# A minibinder against a Clostridium N-acetyltransferase

The target was an N-acetyltransferase from Clostridium.

Target sequence: MIEVTTQRLKIVPLDIENYRLYIENSNEMEENLGLKITNKIWDENIKGAFQYRFKKVSENKERYLWETLWIVICKEENCEIASLMIKGYPNEMGEVIIGYGTNETFQNKGYMTEAVEGLIKWIFTNPKALSIVADTEKTNIASHRVLEKNGFIKYKESVKTSDEGEVEELVWWRLAR

Starting binder sequence: MEIPLTPEEKRRLFRLVRQLRSEEGYNVVVDYLPDGQFIMHLKRRPGARPSARSGAPDRQVFRYNLEEFRELLRQV

In silico complex, binder last:
């Protein structure tokens, strides 16, 4: 089982079965990983987003580590406090796209900065990974700080429509090997 | 780096992006690049029907410098 370990955290990629359970029965997923049982359930919109990603993992089983959800476990609490996502194997330019989200309860303790640092180190063990790319909403200052503390540099801004038709302003960040 | 548009120009940009989606069925991305250029990508949504007078392709890409982009926005 692959695990990235930091000072306070374990960052664990979900295999296909545990990702399915993460969506459908998170208590059983927590049992499989030896975690504290939280009785967490997801609303339907969040389930839909996870199901979309699960399809990507199922279609790319041999490279699932580069498609799946990586959950961030606080060692002291023995529970998930955040999640990270890698959105594909390094492309022809050597870029790896990542995303992340955190539970509001655990914000402002440096956990996400620490977690992203750990994931960066794992990504760069693959010699095809030459840079890491992420996007943030322009107004999400906490996310900007996480990327800045990890040495990411802003390289463009975008305005786009979301799938729901809302207009979003995004900042794009890159970290070179 | 920030998109160098006034608040009014930004409002027109948001209106343009919404209109292209609602009226023509495009998902729109406007990138502002370090060299000062704007790249506008249009990709028609699956199942969207173009206007009757369009011959407009399902995917379009336009490039503007700042002055060209401001001129575009003045017409919105």
């Amino acid at each position: 089982m692959i695990e990235v370990t930091t000072q306070r955290l374990k960052i664990v990629p979900l295999d296909i079965e545990n990702y399915r359970l993460y969506i459908e029965n998170s208590n059983e997923m927590e049992e499989n990983l030896g975690l504290k049982i939280t009785n967490k359930i997801w609303d339907e919109n969040i389930k839909g987003a996870f199901q979309y990603r699960f399809k990507k993992v199922s279609e790319n089983k041999e490279r699932y580590l580069w498609e799946t959800l990586w959950i961030v476990i606080c060692k002291e609490e023995n529970c998930e406090i955040a999640s990270l996502m890698i959105k594909g194997y390094p492309n022809e330019m050597g870029e790896v796209i990542i995303g992340y989200g955190t539970n509001e309860t655990f914000q402002n303790k440096g956990y996400m900065t620490e977690a992203v640092e750990g994931l960066i180190k794992w990504i760069f063990t693959n010699p095809k990974a030459l840079s890491i790319v992420a996007d943030t909403e322009k107004t999400n200052i906490a996310s900007h700080r996480v990327l800045e503390k990890n040495g990411f540099i802003k390289y463009k801004e975008s305005v786009k429509t979301s799938d729901e038709g809302e207009v979003e302003e995004l900042v794009w960040w890159r970290l070179a090997r | 780096m920030e998109i160098p548009l006034t608040p009014e120009e930004k409002r027109r940009l948001f209106r343009l992006v919404r209109q292209l989606r609602s009226e023509e069925g495009y998902n729109v991305v406007v990138d502002y690049l370090p060299d000062g250029q704007f790249i506008m990508h249009l990709k028609r949504r699956p199942g969207a029907r173009p206007s009757a007078r369009s011959g407009a392709p399902d995917r379009q890409v336009f490039r503007y410098n700042l002055e060209e982009f401001r001129e575009l926005l003045r017409q919105v």

All structures and effects on binding described here came from computational prediction, not from laboratory measurement.

## The binder's N-terminal loop, first strand and first helix

Step 1 applied I3->R/D31->Y to the starting design, which served as the first template, and modeling suggested that the binder lost affinity. Binder I3 had rested against target E157 and made a backbone hydrogen bond to it. Binder D31 had formed a salt bridge with target K156 and a hydrogen bond with target S158. Tyrosine cannot supply that salt bridge, but the variant could not be placed reliably on the target, and neither mutation could be blamed alone. Both were dropped.

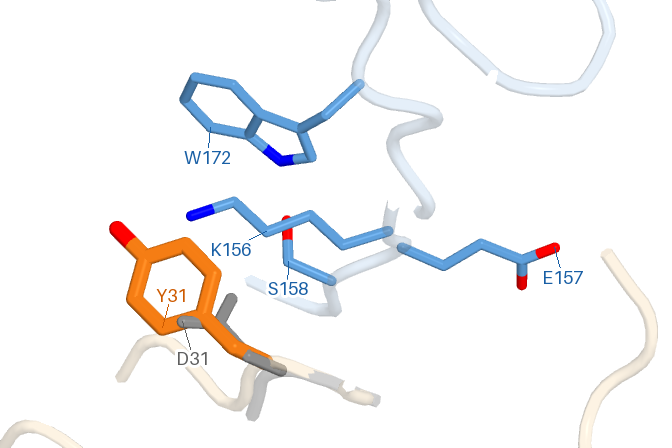
Binder D31->Y, with the old side chain in gray, the new one in orange, and target K156, E157, S158 and W172 in blue. Each close-up shows one of several predicted models, with close polar atoms joined by dashes; some don't hold up in repeat predictions, and the text doesn't count them.

In step 2, the predicted affinity of the E2->L/L13->F variant seemed about the same as the template's. Binder E2 had only grazed target K138 and E157, whereas L2 made a backbone hydrogen bond to E157. In the binder's first helix, F13 lay against target V159 as leucine had, suggesting that either hydrophobic side chain could cover that valine. The template stayed as it was.

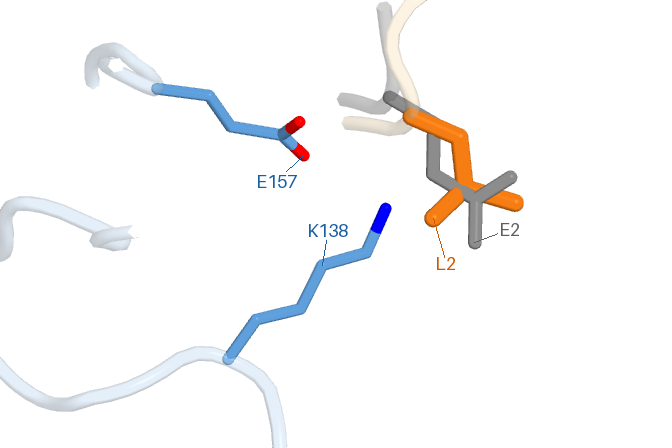
Binder E2->L beside target K138 and E157.

## The first helix and the loops

The computed outcome of step 3, R21->H, was a gain in binding. Binder R21, in the first helix, had leaned on target T161 and G165 and hydrogen-bonded to the backbone of target D163. Histidine kept these contacts and added a hydrogen bond to the backbone of target S162. Nearby, binder V17 now met target T161 and V167, and binder N27 hydrogen-bonded to target D163, although binder L33 eased away from target K156. The compact, polar ring may have fitted this turn of the target better than the long arginine, letting its neighbors settle closer. This variant became the template.

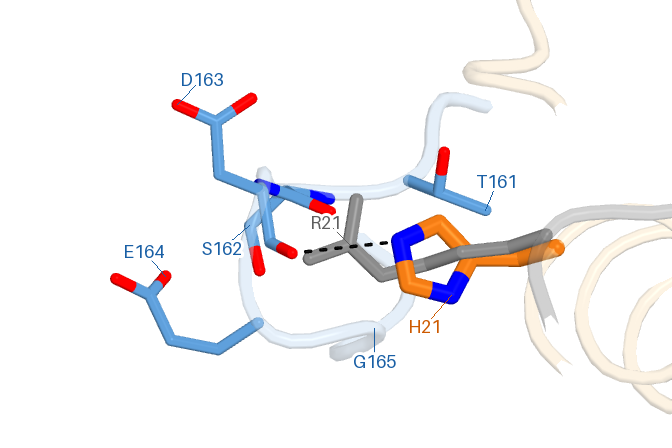
Binder R21->H with target T161, S162, D163, E164 and G165.

For the E2->F variant of step 4, modeled binding probably persisted unchanged. In the new template, binder E2 lay against target E157, which the phenylalanine only brushed. The aromatic ring apparently found no useful surface from this loop position, and it was not kept.

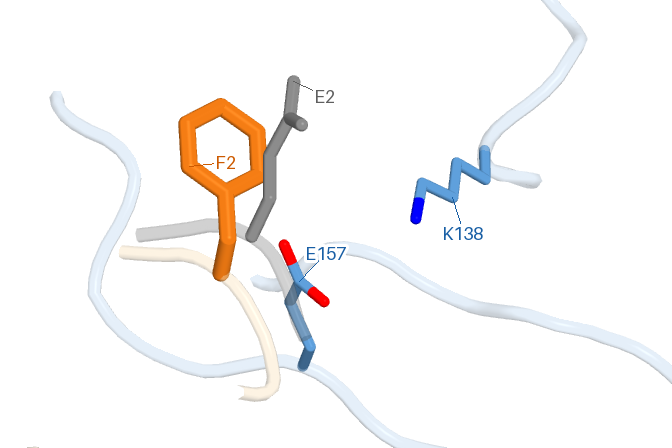
Binder E2->F near target K138 and E157.

In step 5, predicted binding by the K10->R/Y64->F variant resembled that of the template. Binder K10, in the first helix, had formed a salt bridge with target E169 while sitting near the like charge of target K138. Arginine kept the bridge without that close approach, and binder M1 picked up a contact with target K156. Binder position 64, in the third strand, had no lasting contact with the target as either residue. Neither mutation was carried forward.

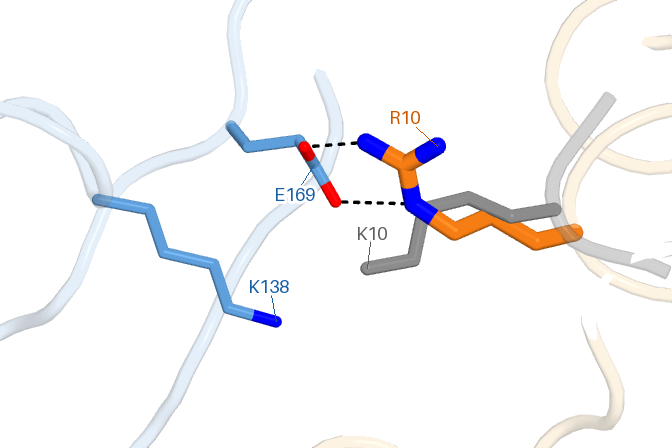
Binder K10->R with target K138 and E169.

The K10->L variant of step 6 showed essentially unchanged binding in the prediction. Leucine gave up the salt bridge and scarcely reached target E169, but it also removed the positive charge near target K138, and binder L33 regained its contact with target K156. Since lysine, arginine and leucine fared alike, the bridge probably contributed little overall, as is common for charge pairs that compete with water. The template kept K10.

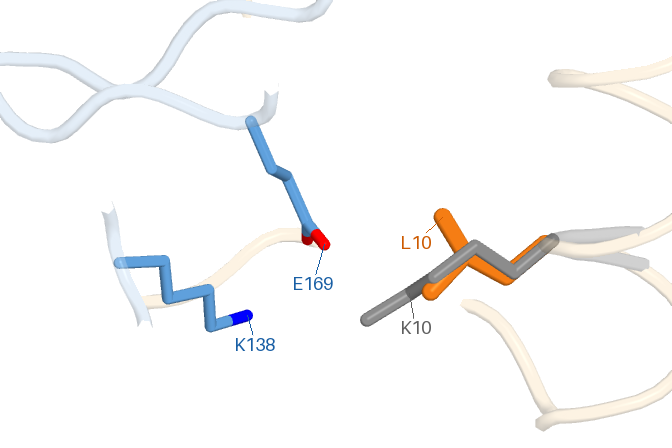
Binder K10->L with target K138 and E169.

Modeling suggested that, upon R45->H in step 7, the binder retained its affinity. Both side chains at this loop position only skimmed target D163. Arginine's charge had seemingly gained little from so slight an encounter with the aspartate, and histidine added no contact. The template was unchanged.

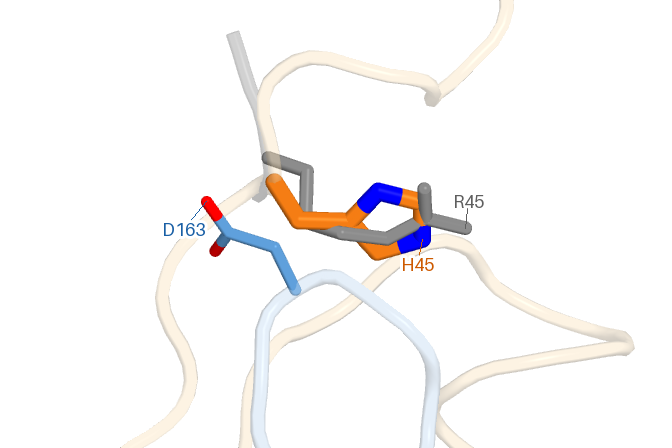
Binder R45->H near target D163.

## The paired strands and their flanks

In step 8, the V28->H variant's predicted affinity appeared far lower than the template's. Binder V28 sat in the first strand, which paired with a target strand, and its backbone hydrogen bonds to target T161 survived the mutation. However, binder H21 no longer rested on T161, while contacts were gained from binder L33 to target K156 and from binder P34 to target Y155. The larger, more polar histidine may have disturbed the fit of H21, and it also favors strands less than valine does. The mutation was discarded.

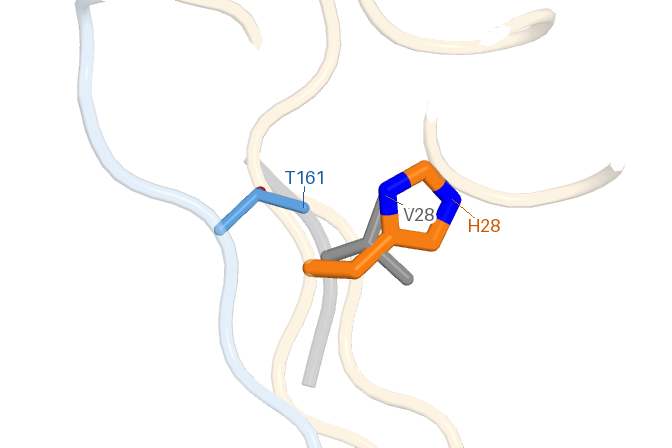
Binder V28->H beside target T161.

The predicted result of step 9, I3->M/L33->Y, was a gain in binding. Binder M3 kept the backbone hydrogen bond to target E157, but lay against target S158 and V159 where isoleucine had lain against E157. In the first strand, binder Y33 settled onto target K156, which leucine had hardly reached, and binder P34 met target Y155. Flexible methionine can extend farther than isoleucine, and an aromatic ring offers a broad face to lysine's hydrocarbon chain. Either could have helped, so the credit belonged to the pair, and both entered the template.

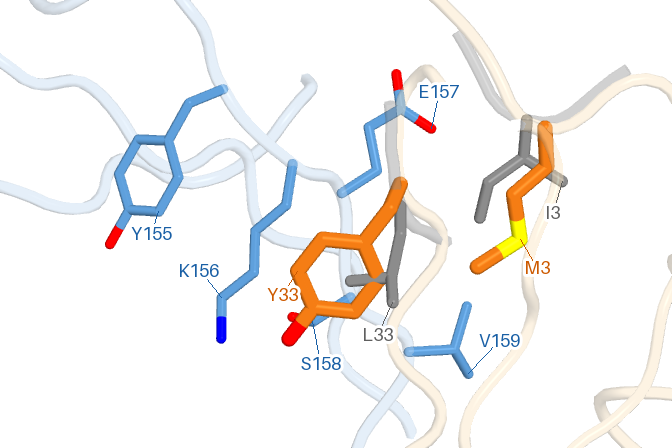
Binder I3->M/L33->Y along target Y155, K156, E157, S158 and V159.

For the D31->E/Y32->F variant of step 10, computed binding probably deteriorated. Binder E31 still touched target K156 and formed the salt bridge, but lacked aspartate's hydrogen bond to target S158. Binder F32 paired its backbone with target E157 just as tyrosine had. The visible change was at position 31, although this step alone could not separate the mutations. Neither was adopted.

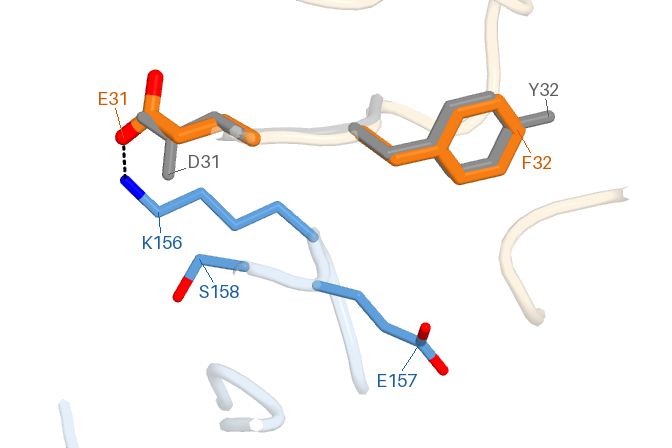
Binder D31->E/Y32->F with target K156, E157 and S158.

## Around target V159 and K156

In step 11, predicted binding by the E2->P/L13->K variant trailed that of the template. Binder P2 lost glutamate's glancing contacts with target K138 and E157, while binder K13 still lay against target V159. Binder M3 lost its hold on target E157, S158 and V159, and binder M1, V17 and R45 gained contacts with target E157, V159 and D163, respectively. A charge beside the hydrophobic valine may have been costly, or proline may have redirected the N-terminal loop. The cause remained unresolved, and the template stood.

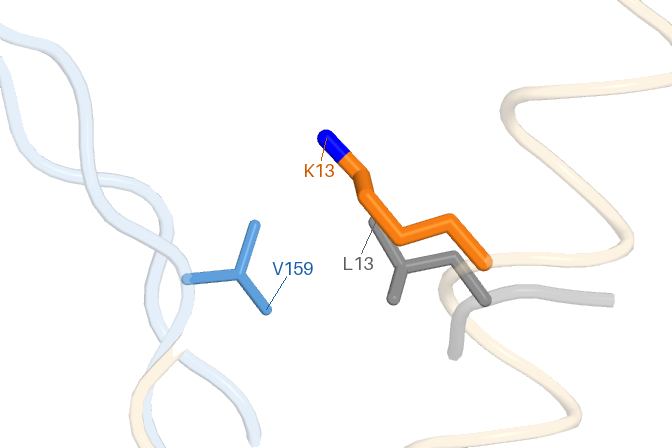
Binder L13->K beside target V159.

The D31->E variant of step 12 showed poorer predicted binding, this time with binder Y32 left intact. Again the packing and salt bridge with target K156 remained, and again the hydrogen bond to target S158 disappeared. Glutamate carries the same charge as aspartate but is one methylene longer, so the shorter reach probably let D31 engage both partners at once. Aspartate stayed in the template.

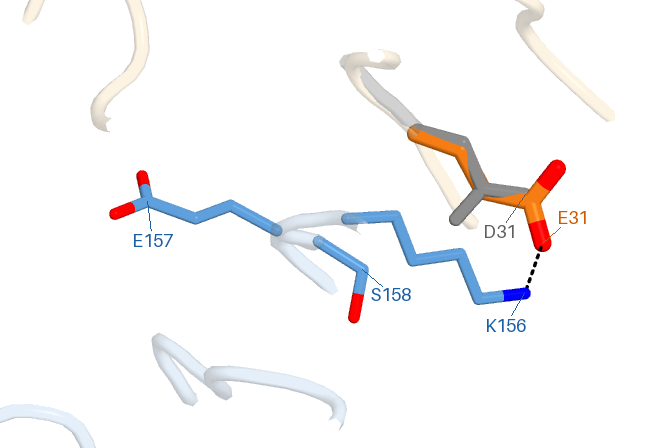
Binder D31->E with target K156, E157 and S158.

Modeling suggested that Y33->E, in step 13, cost the binder affinity. Although opposite in charge to target K156, glutamate made only faint contact with the lysine that tyrosine had covered. Binder D31 also stopped packing against K156, and binder M1 lost contact with target Y155. Position 33 therefore seemed to benefit more from a broad surface than from another negative charge, and the mutation was set aside.

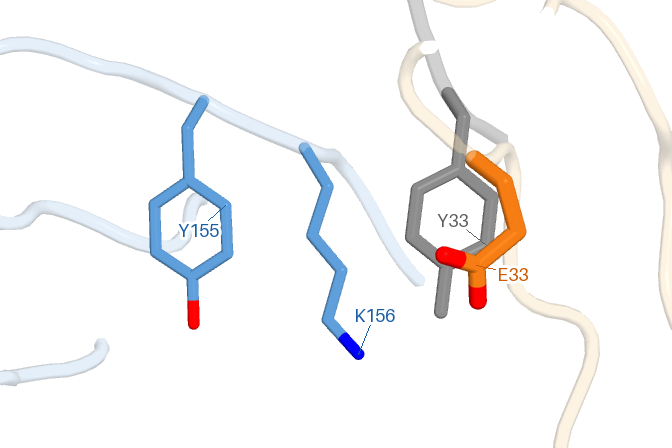
Binder Y33->E with target Y155 and K156.

In step 14, the Y33->W variant's computed affinity seemed to match the template's. Tryptophan covered target K156 as tyrosine had, consistent with an aromatic face suiting this site. Binder V17 gained contact with target V159, and binder Y32 gained packing and a hydrogen bond with target E157, while binder M3 let go of target E157, S158 and V159. Either these changes balanced or the M3 contacts mattered little. The template kept Y33.

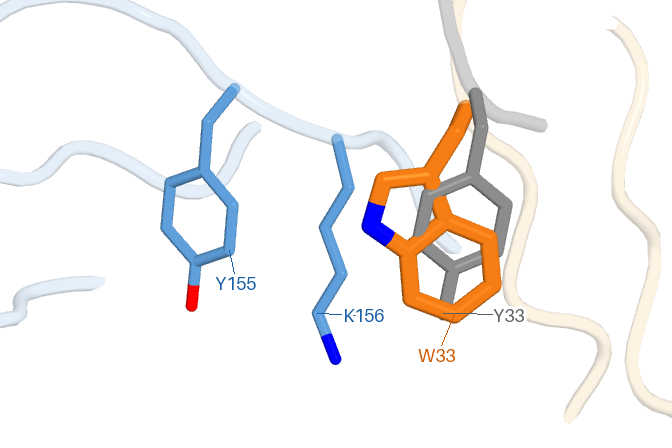
Binder Y33->W with target Y155 and K156.

The modeled outcome of step 15, L13->M, was no real change in binding. Binder M13 rested on target V159 as leucine and phenylalanine had, again suggesting tolerance for differently shaped hydrophobic side chains. Leucine was retained.

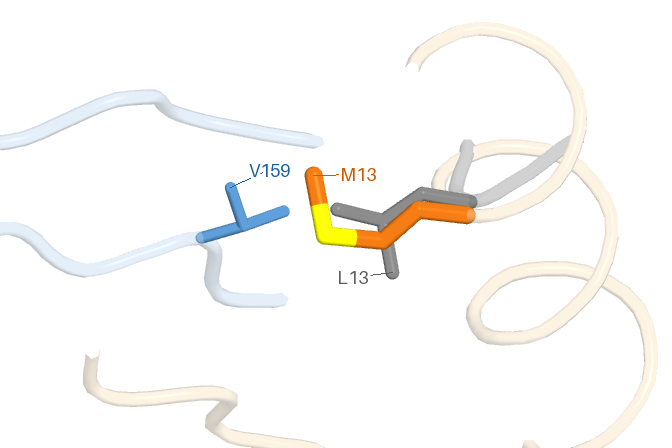
Binder L13->M beside target V159.

## The interface as a whole

The best design carried I3->M/R21->H/L33->Y. It was predicted to bind far better than the starting design, with a confidently modeled interface.

Final binder sequence: MEMPLTPEEKRRLFRLVRQLHSEEGYNVVVDYYPDGQFIMHLKRRPGARPSARSGAPDRQVFRYNLEEFRELLRQV

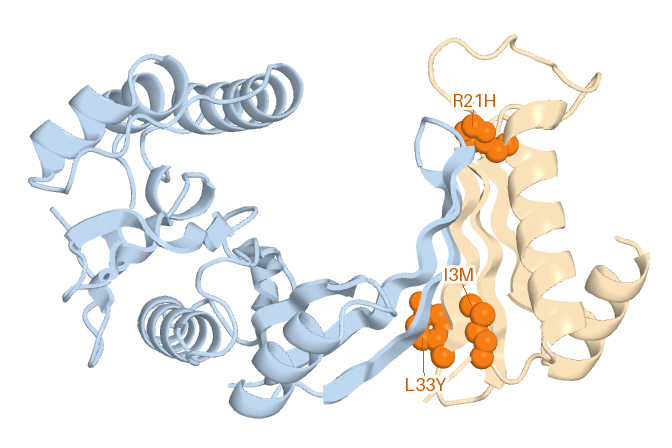
The final complex, with the target in pale blue, the binder in pale orange, and the side chains changed by I3->M/R21->H/L33->Y as orange spheres.

The predictions favored a binder that paired the backbone of V28, V30 and Y32 with target T161, V159 and E157. Along that binder strand, they favored a small, branched valine at 28, a short acidic aspartate at 31 for target K156 and S158, and an aromatic ring at 33 over K156. In the binder's helix, hydrophobic L13, F14 and V17 covered target V159, T161 and V167, while a compact histidine at 21 hydrogen-bonded to the backbone of target S162 and D163. Methionine at binder position 3 was favored only as part of a pair, and positions 2, 10 and 45 accepted substitutions without benefit.

The predictions argued most strongly against histidine at binder position 28, and also against glutamate at 31 or 33, even beside a target lysine. I3->R/D31->Y and E2->P/L13->K were disfavored as pairs, with the share of each mutation unknown.